# Substitutions in a minibinder against apolipoprotein D

Target, apolipoprotein D from Henosepilachna vigintioctopunctata: MFKYLALFVVLAHGIQAQKIIIGLCPRVNVQENFDLEKYLGTWYEAEKYSEPFELGGKCMKQVWSGESNGKISVLEQLIKKNSGKVVNGDNTAKFVGNRNEAKLTLDTPGVPFGAPYWILETDYDNYSVVWSCIDTGLLNIRFTWILTRDRHPSESIMKKAYAVYDRYNLIKTFEKTDQDDCPSEF

Starting minibinder, 67 residues: SEEKKRKTKQYVESLQVKVPQMLADLPAAIRADPGVVNDPDWEDALEDWIAAQQFLIIATIVYAGMN

Co-folded model of the target and the binder:
Amino acid sequence: MFKYLALFVVLAHGIQAQKIIIGLCPRVNVQENFDLEKYLGTWYEAEKYSEPFELGGKCMKQVWSGESNGKISVLEQLIKKNSGKVVNGDNTAKFVGNRNEAKLTLDTPGVPFGAPYWILETDYDNYSVVWSCIDTGLLNIRFTWILTRDRHPSESIMKKAYAVYDRYNLIKTFEKTDQDDCPSEF
Amino acid sequence: SEEKKRKTKQYVESLQVKVPQMLADLPAAIRADPGVVNDPDWEDALEDWIAAQQFLIIATIVYAGMN
């Protein structure tokens, strides 16, 4: 019952959820010699795959701060487009293995399953390509974010990010996140 | 793990209750105050309901993969 219901719902949304793919997650490598201290601070969301629901936010960012007891604070913040309210998500990240391997798990309060958070490539000062792929046996669910230090990254920075997807033959159909008219203090 | 699988099942079950309840409450809210549909807070709540339905889809697929 659950298996067929889930498949029917996925097929009914198939056009809108093009990042749910038959088969296994693609083989990818992560950032070599990852340096968490250089990665800390604010990352703005520039572009992402279309999620099953766009969360209705603008000015989305992640604030990476301090490690305590093997957990890294990752504060997600956005502005609700209709009310203008600031929404905060208090997440934690932890390394799956060695700290120089950019494979982390991101845990969200109230959600009982963690998400992979693989940093495929970052130059620390401009961009980060984040990949999250979940194998479910028959299907895989793909999430990705192109994060940038500037809310409005240059074309040359975005081309560096896109080149990562070309390297692994990954889909490059992104939605642009609204980063206009964001509060300076946010 | 069996604990993560059990917690994921409980999460799916909670959404299966919450999501239909939010949908059932919409007509009553509009009848009580027809202007509510123009309230930015209500518009955000509707978006949260849609997001919860999408989370139910994702959580169900994840749980099916654990089995």
């Amino acid at each position: 019952m659950f298996k067929y219901l889930a498949l029917f719902v996925v097929l009914a949304h198939g056009i809108q959820a093009q990042k749910i793919i038959i088969g296994l997650c693609p083989r990818v490598n992560v950032q070599e010699n990852f340096d968490l201290e250089k990665y800390l601070g604010t990352w703005y969301e520039a572009e992402k795959y279309s999620e099953p629901f766009e969360l209705g936010g603008k000015c989305m960012k992640q604030v990476w701060s301090g490690e305590s007891n093997g957990k890294i604070s990752v504060l997600e913040q956005l502005i609700k487009k209709n009310s203008g309210k600031v929404v905060n998500g208090d997440n934690t990240a932890k390394f799956v293995g060695n700290r120089n391997e950019a494979k982390l798990t991101l845990d969200t309060p109230g959600v009982p399953f963690g998400a992979p958070y693989w940093i495929l490539e970052t130059d620390y000062d401009n961009y980060s390509v984040v990949w999250s792929c979940i194998d479910t046996g028959l299907l895989n669910i793909r999430f990705t974010w192109i994060l940038t230090r500037d809310r409005h990254p240059s074309e040359s920075i975005m081309k560096k990010a896109y080149a990562v997807y070309d390297r692994y033959n990954l889909i490059k159909t992104f939605e642009k996140t609204d980063q206009d008219d964001c509060p300076s203090e946010f | 793990s069996e604990e993560k699988k059990r917690k994921t099942k409980q999460y799916v079950e909670s959404l299966q209750v919450k999501v239909p309840q939010m949908l059932a409450d919409l007509p009553a809210a509009i009848r009580a105050d027809p202007g509510v549909v123009n309230d930015p807070d209500w518009e955000d709540a509707l978006e949260d309901w849609i997001a919860a339905q999408q989370f139910l889809i994702i959580a169900t697929i994840v749980y099916a993969g654990m089995n």

In the starting complex, binder helix 1 lies against target F2 and the loop residues P112 and F113. Binder helix 3 begins at a polar patch formed by target K80, N82, S83 and K85, then runs along a mostly nonpolar surface that includes target V9, F53, F113, T136 and I141. Every structure and binding effect described here is computed rather than measured.

Each design modifies the incumbent, the best design so far, and is compared with it.

## 1. P27E

From what the model says, P27E likely enhances binding. Binder P27 has no steady target contact, whereas E27 rests against target F2. The pose shifts, bringing binder A51 and F55 onto target P52 and taking binder I50 off target F53. Removing a proline may regularize helix 1, so the benefit need not come from the charge. E27 is carried forward.

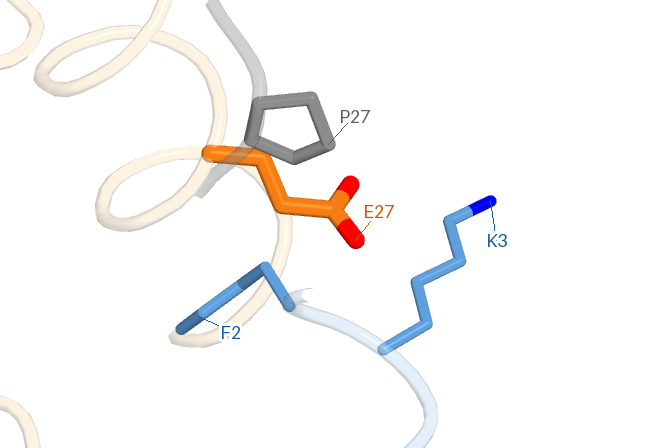
P27E near target F2 and K3, with the old binder laid onto the new pose, the old side chain gray, the new one orange and target residues blue. The close-ups each come from a single predicted structure, whose polar contacts are dashed; the discussion ignores those that don't recur across predictions.

## 2. E43Q and I61L

On this prediction, E43Q with I61L would make binding stronger. Both sit in helix 3. Binder position 43 loses its charge but stays against target N82. Binder L61 keeps isoleucine's contacts with target T136 and I141 and also reaches I20 and L139. Leucine may fit this hydrophobic patch better, though neither substitution is tested alone. Both are kept.

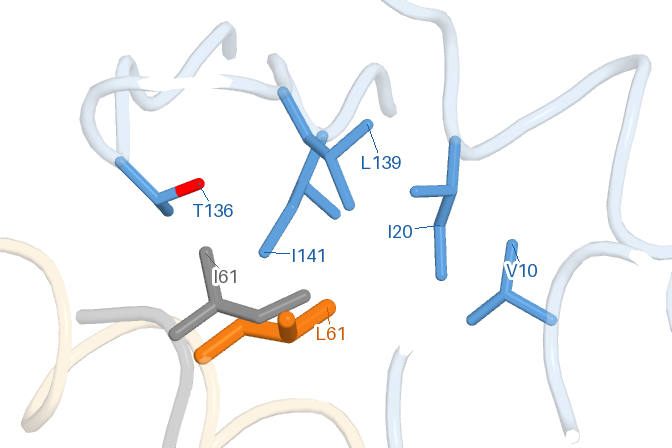
I61L among target V10, I20, T136, L139 and I141.

## 3. G65N

With G65N, predicted binding goes down. Near the end of helix 3, glycine only grazes target T136. Asparagine leans on that residue and hydrogen-bonds to the backbone of target D135 and G137. These added contacts do not explain the decline, and the incumbent stands.

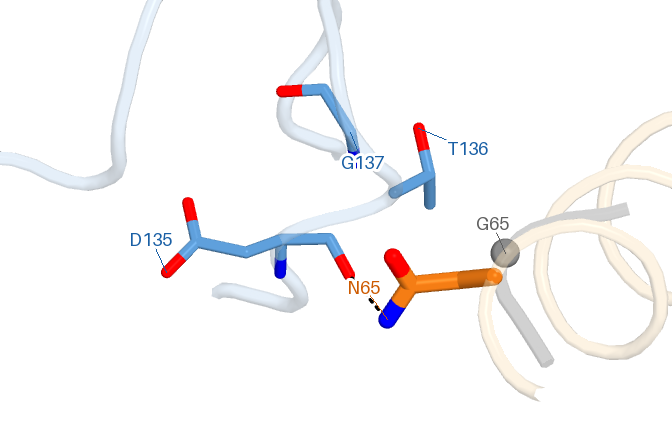
G65N beside target D135, T136 and G137.

## 4. D41N, L46R and E47D

The model suggests that D41N, L46R and E47D together likely enhance binding. In helix 3, binder N41 replaces a salt bridge to target K85 with a hydrogen bond, and R46 brushes target N82 where leucine had no steady contact. Binder D47 retains the hydrogen bond to target N82 and adds contact with L55. Elsewhere, binder I58 meets target Q18, while binder D44 loses some contacts with target N82 and S83. The gain belongs to the set, which enters the incumbent.

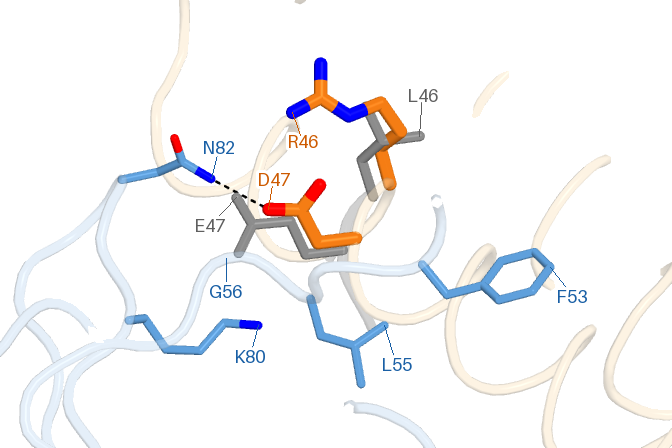
E47D and L46R with target F53, L55, G56, K80 and N82.

## 5. T8S and R46Q

T8S with R46Q would, on this prediction, weaken binding. Without threonine's methyl group, binder position 8 in helix 1 scarcely reaches target F113, and binder Q46 loses the light touch on target N82. Binder A59 and L61 also leave target F113 and T136, respectively. Reduced nonpolar contact may outweigh the hydrogen bonds that binder D44 regains with the target backbone. Neither substitution is kept.

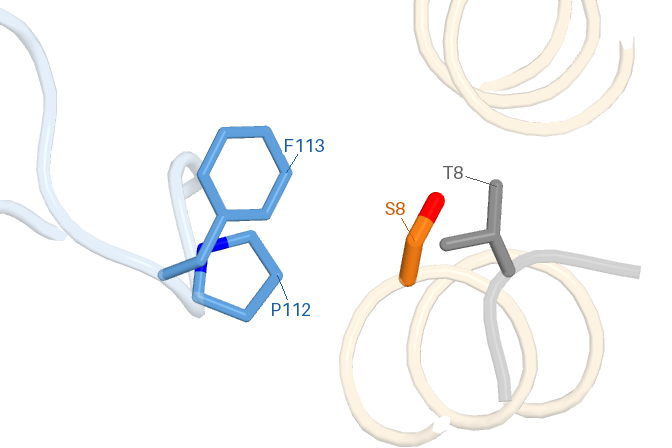
T8S beside target P112 and F113.

## 6. D47M

Computed binding stays about where it was with D47M. Methionine gives up the hydrogen bond to target N82 and lies against target L55 and G56. Binder D44 recovers contacts with target N82 and S83, while binder I58 leaves target Q18. The exchanges may roughly cancel, and D47 remains.

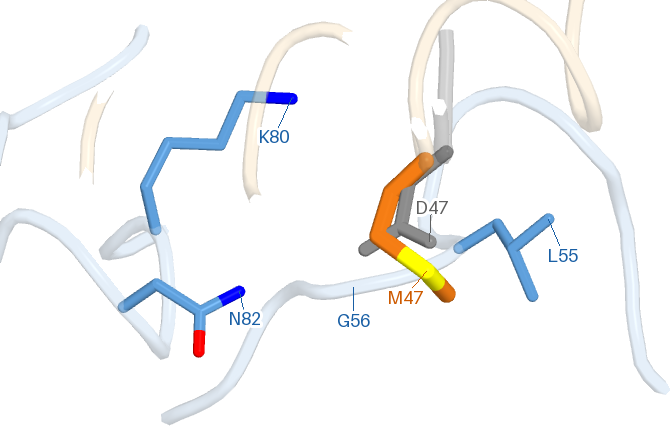
D47M with target L55, G56, K80 and N82.

## 7. D47T, A51W and Q54W

According to the model, D47T, A51W and Q54W likely diminish binding greatly. In the incumbent, binder D47 and A51 contact target L55, and binder Q54 contacts target I15. The variant cannot be placed reliably, so its contacts are unknown. Two tryptophans may be too bulky for this face of helix 3. The incumbent stands.

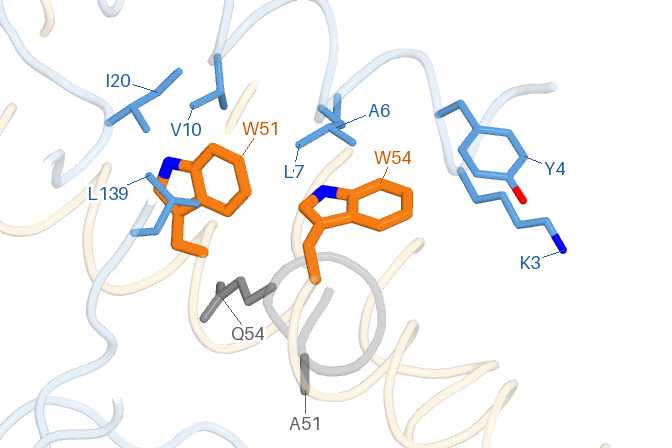
Q54W and A51W with target residues including Y4, L7, V10, I20 and L139.

## 8. Y11E, K18R and D47A

On this prediction, Y11E, K18R and D47A would make binding much weaker. Binder Y11 covers target P112 and F113, whereas E11 contacts only P112. Binder A47 loses the hydrogen bond to target N82, and position 18 has no steady contact either way. Binder T8 shifts from target F113 to P112, and binder A59 also leaves F113. Trading an aromatic ring for a charge beside this nonpolar loop is a plausible cause, but is not isolated. None is kept.

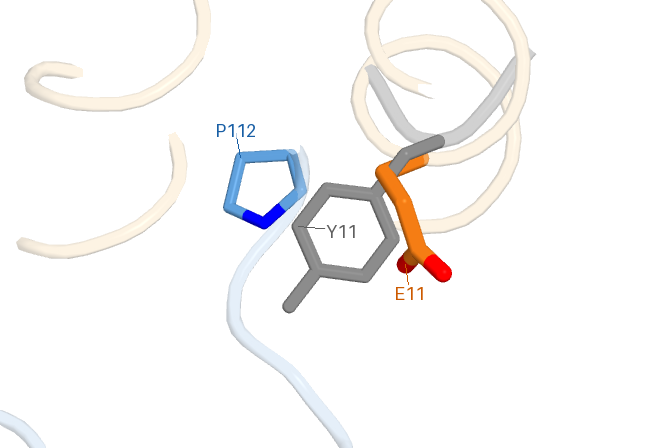
Y11E beside target P112, with the old binder laid onto the new pose.

## 9. F55I and A59Y

With F55I and A59Y, modelled binding goes up. These helix 3 positions change partners: binder position 55 moves from target V111 to P52 and F53, while binder position 59 moves from target F113 to V111 and P112. In helix 1, K4 gains contact with target F113 as binder T8 and Y11 lose it. The pair may cover the nonpolar loops more effectively, with tyrosine taking over at V111. Both are carried forward.

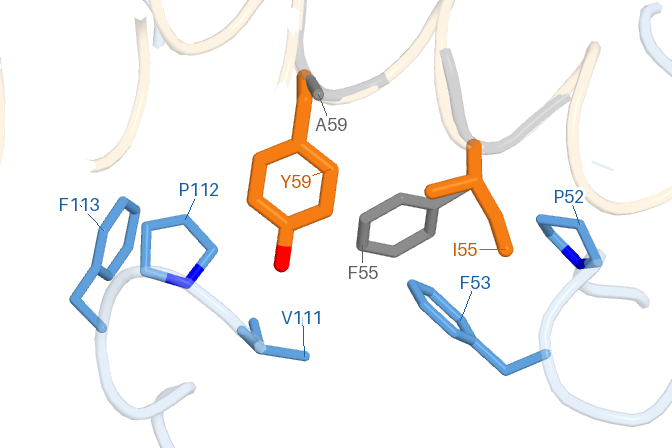
F55I and A59Y with target P52, F53, V111, P112 and F113, with the old binder laid onto the new pose.

## 10. K4R, D48S and Q53S

From what the model says, K4R, D48S and Q53S likely diminish binding sharply. Binder R4 still contacts target F113, but S48 cannot form aspartate's salt bridge with target K80, and binder S53 only skims target V10, where glutamine rested. The missing charge pair is a reasonable suspect, although the effects are not separated. The incumbent stands.

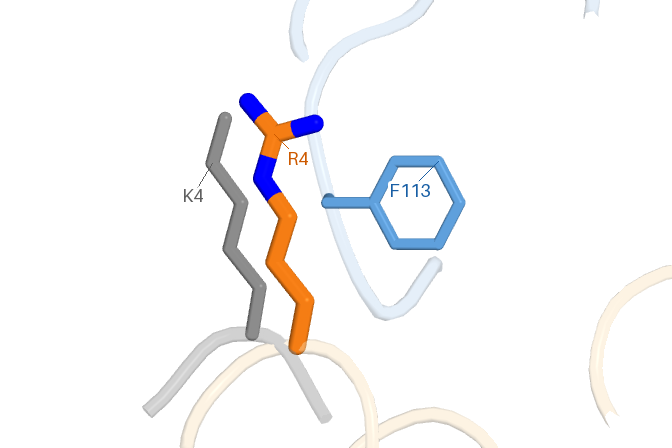
K4R beside target F113.

## 11. P40T and Q53F

The prediction is that P40T with Q53F would make binding weaker. Binder T40 keeps proline's contacts with target N82 and S83, and the new phenylalanine reaches target L7 as well as V10. The contacts offer no clear explanation, though proline's rigidity may suit the start of helix 3. Neither is kept.

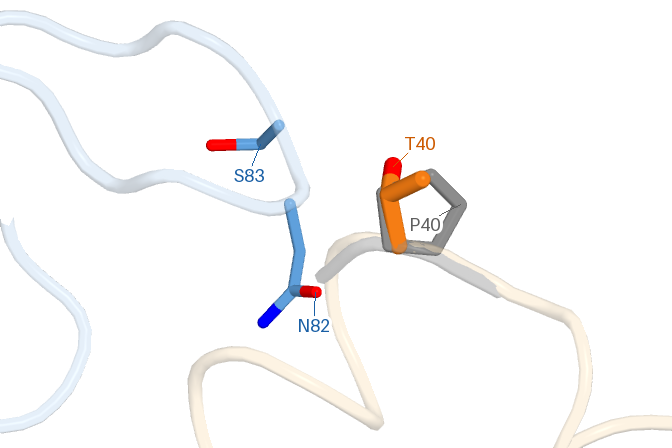
P40T beside target N82 and S83.

## 12. I55M

Predicted binding falls with I55M. Methionine contacts target P52 and F53, as isoleucine does, and binder A51 gains contact with target L55. With the partners at position 55 unchanged, the cost may lie in side-chain shape or methionine's greater flexibility. The binder retains I55.

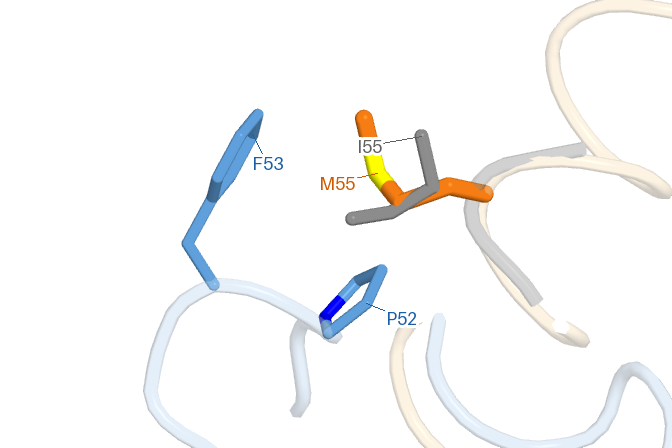
I55M beside target P52 and F53.

## 13. L61Q

The model indicates that L61Q likely diminishes binding. In the current incumbent, L61 only lightly touches target I20, T136, L139 and I141. Glutamine instead hydrogen-bonds to T136, while binder I50 shifts from target L55 to H13. The bond may not repay the cost of placing an amide among hydrophobic side chains. L61 stays.

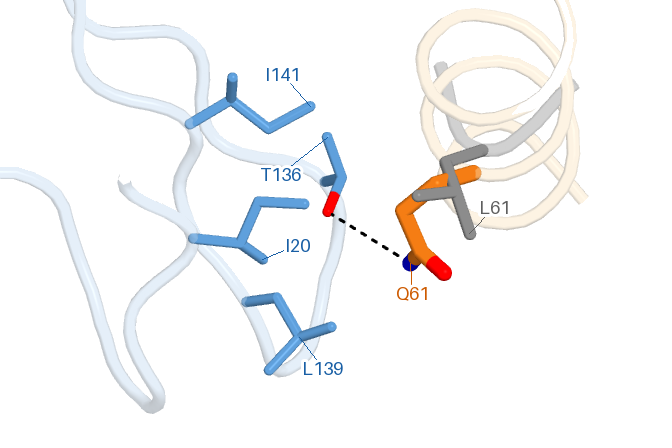
L61Q among target I20, T136, L139 and I141.

## 14. D44Y and D48W

On this prediction, D44Y with D48W would make binding far weaker. In the incumbent, D44 lies against target K80 and hydrogen-bonds to N82 and S83, while binder D48 forms the salt bridge to K80. The variant has no dependable pose. Large aromatic rings probably cannot replace small acidic groups at this polar patch, and both aspartates remain.

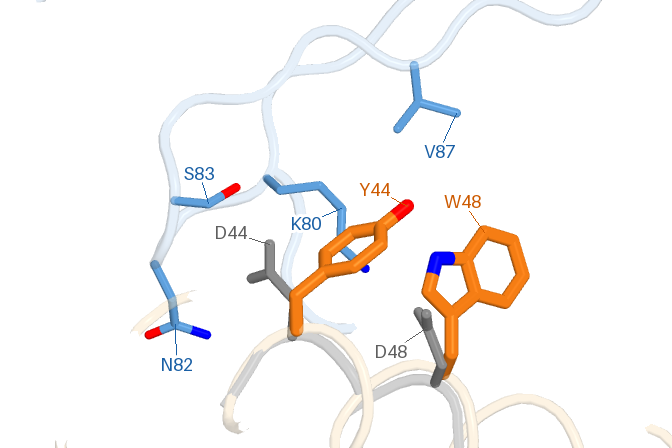
D44Y and D48W near target K80, N82, S83 and V87, with the variant laid onto the earlier design's pose.

## 15. A32K

With A32K, computed binding essentially stays put. Neither alanine nor lysine makes steady target contact from this helix 1 position, which probably explains the tolerance. The incumbent keeps A32.

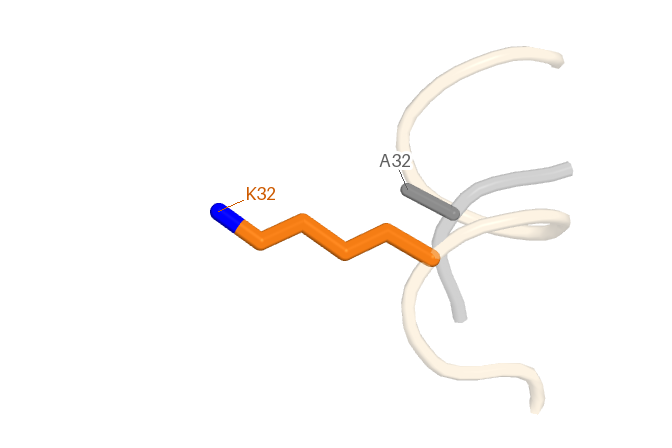
A32K, with no target residue close enough to be drawn.

## 16. P40I, A51L and Q54R

By the model's account, P40I, A51L and Q54R likely reduce binding greatly. Binder I40 preserves contact with target N82 and S83. Binder A51 and Q54 both sit against target P52, but their replacements merely graze target L55 and E51, respectively, and binder I55 loses P52 too. The larger side chains may lift helix 3 off that proline, though no substitution is isolated. None is kept.

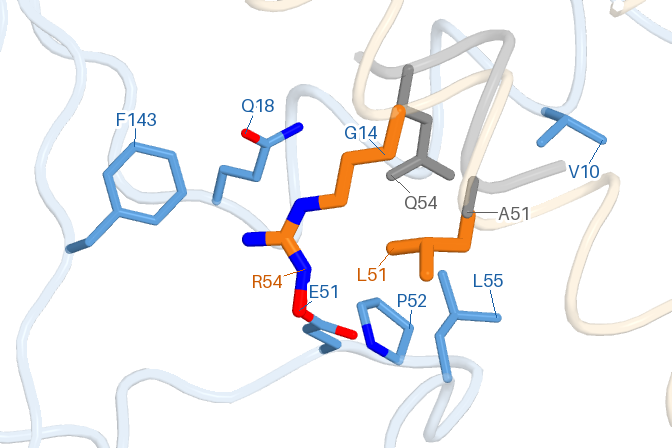
Q54R and A51L with target residues including Q18, E51, P52, L55 and F143.

## 17. L61P

L61P is predicted to make binding much weaker. The leucine beside target I20, L139 and I141 is gone, and no reliable pose emerges. Proline lacks the backbone amide hydrogen that a helix uses, so it probably distorts helix 3. L61 is retained.

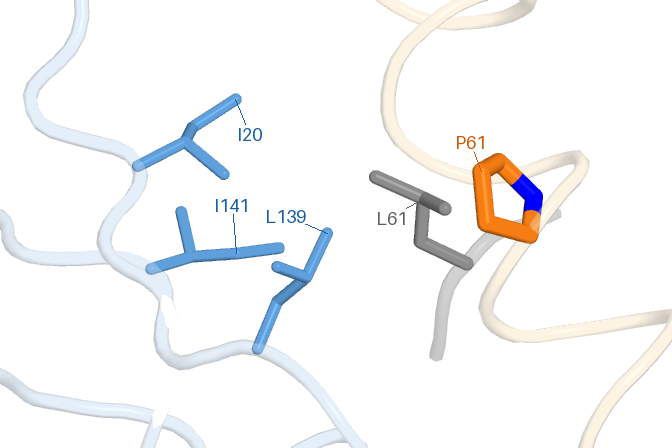
L61P with target I20, L139 and I141.

## 18. K4Y and M66V

With K4Y and M66V, expected binding goes down. Binder Y4 keeps lysine's contact with target F113, but the shorter V66, late in helix 3, leaves F113 and just brushes target T136. Binder T8 and I50 also lose target P112 and L55, respectively. Methionine's reach may matter, although the pair is only tested together. Neither is kept.

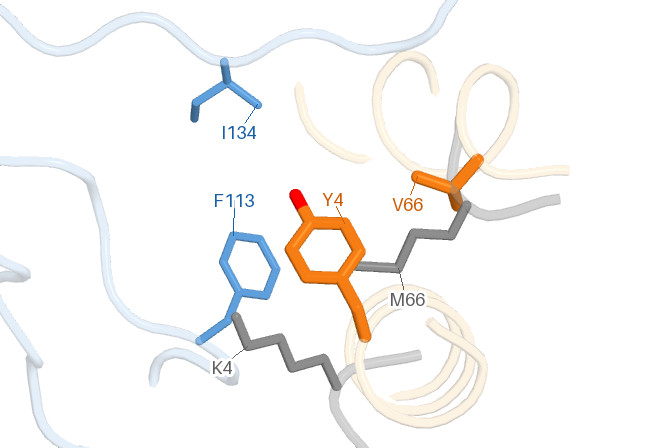
K4Y and M66V with target F113 and I134.

## The best design and what the target favors

Design 9 is the best overall, with predicted binding far stronger than the start and a confidently modelled interface. It carries P27E, D41N, E43Q, L46R, E47D, F55I, A59Y and I61L.

Final sequence: SEEKKRKTKQYVESLQVKVPQMLADLEAAIRADPGVVNDPNWQDARDDWIAAQQILIIYTLVYAGMN

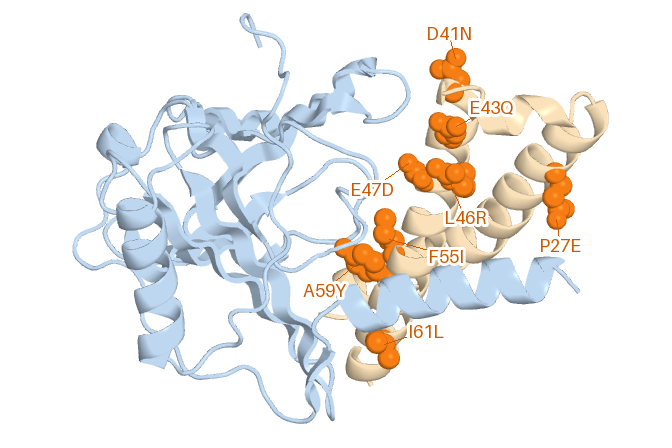
The whole final complex, with the target pale blue, the binder pale orange and side chains that differ from the start as orange spheres.

At the target's polar patch, the predictions favor compact polar partners: binder D48 for target K80, binder D44 for target N82 and S83, and binder N41 for target K85. Binder position 47 accepts aspartate or methionine about equally.

Along the nonpolar surface, they favor a close fit. Small A51, Q54 and branched I55 on the binder surround target P52. Binder Y59 covers target V111 and P112, with binder T8 and Y11 also on P112, while binder K4, V62 and M66 meet target F113. Leucine is preferred at binder position 61 despite its light contacts, and glutamate over proline at position 27.

The predictions argue against proline within these helices, glutamine at 61, methionine at 55 and asparagine at 65. Combined substitutions also suggest avoiding extra bulk at binder positions 51 and 54 and keeping the aspartates that face target K80. An added hydrogen bond or contact does not by itself ensure better predicted binding.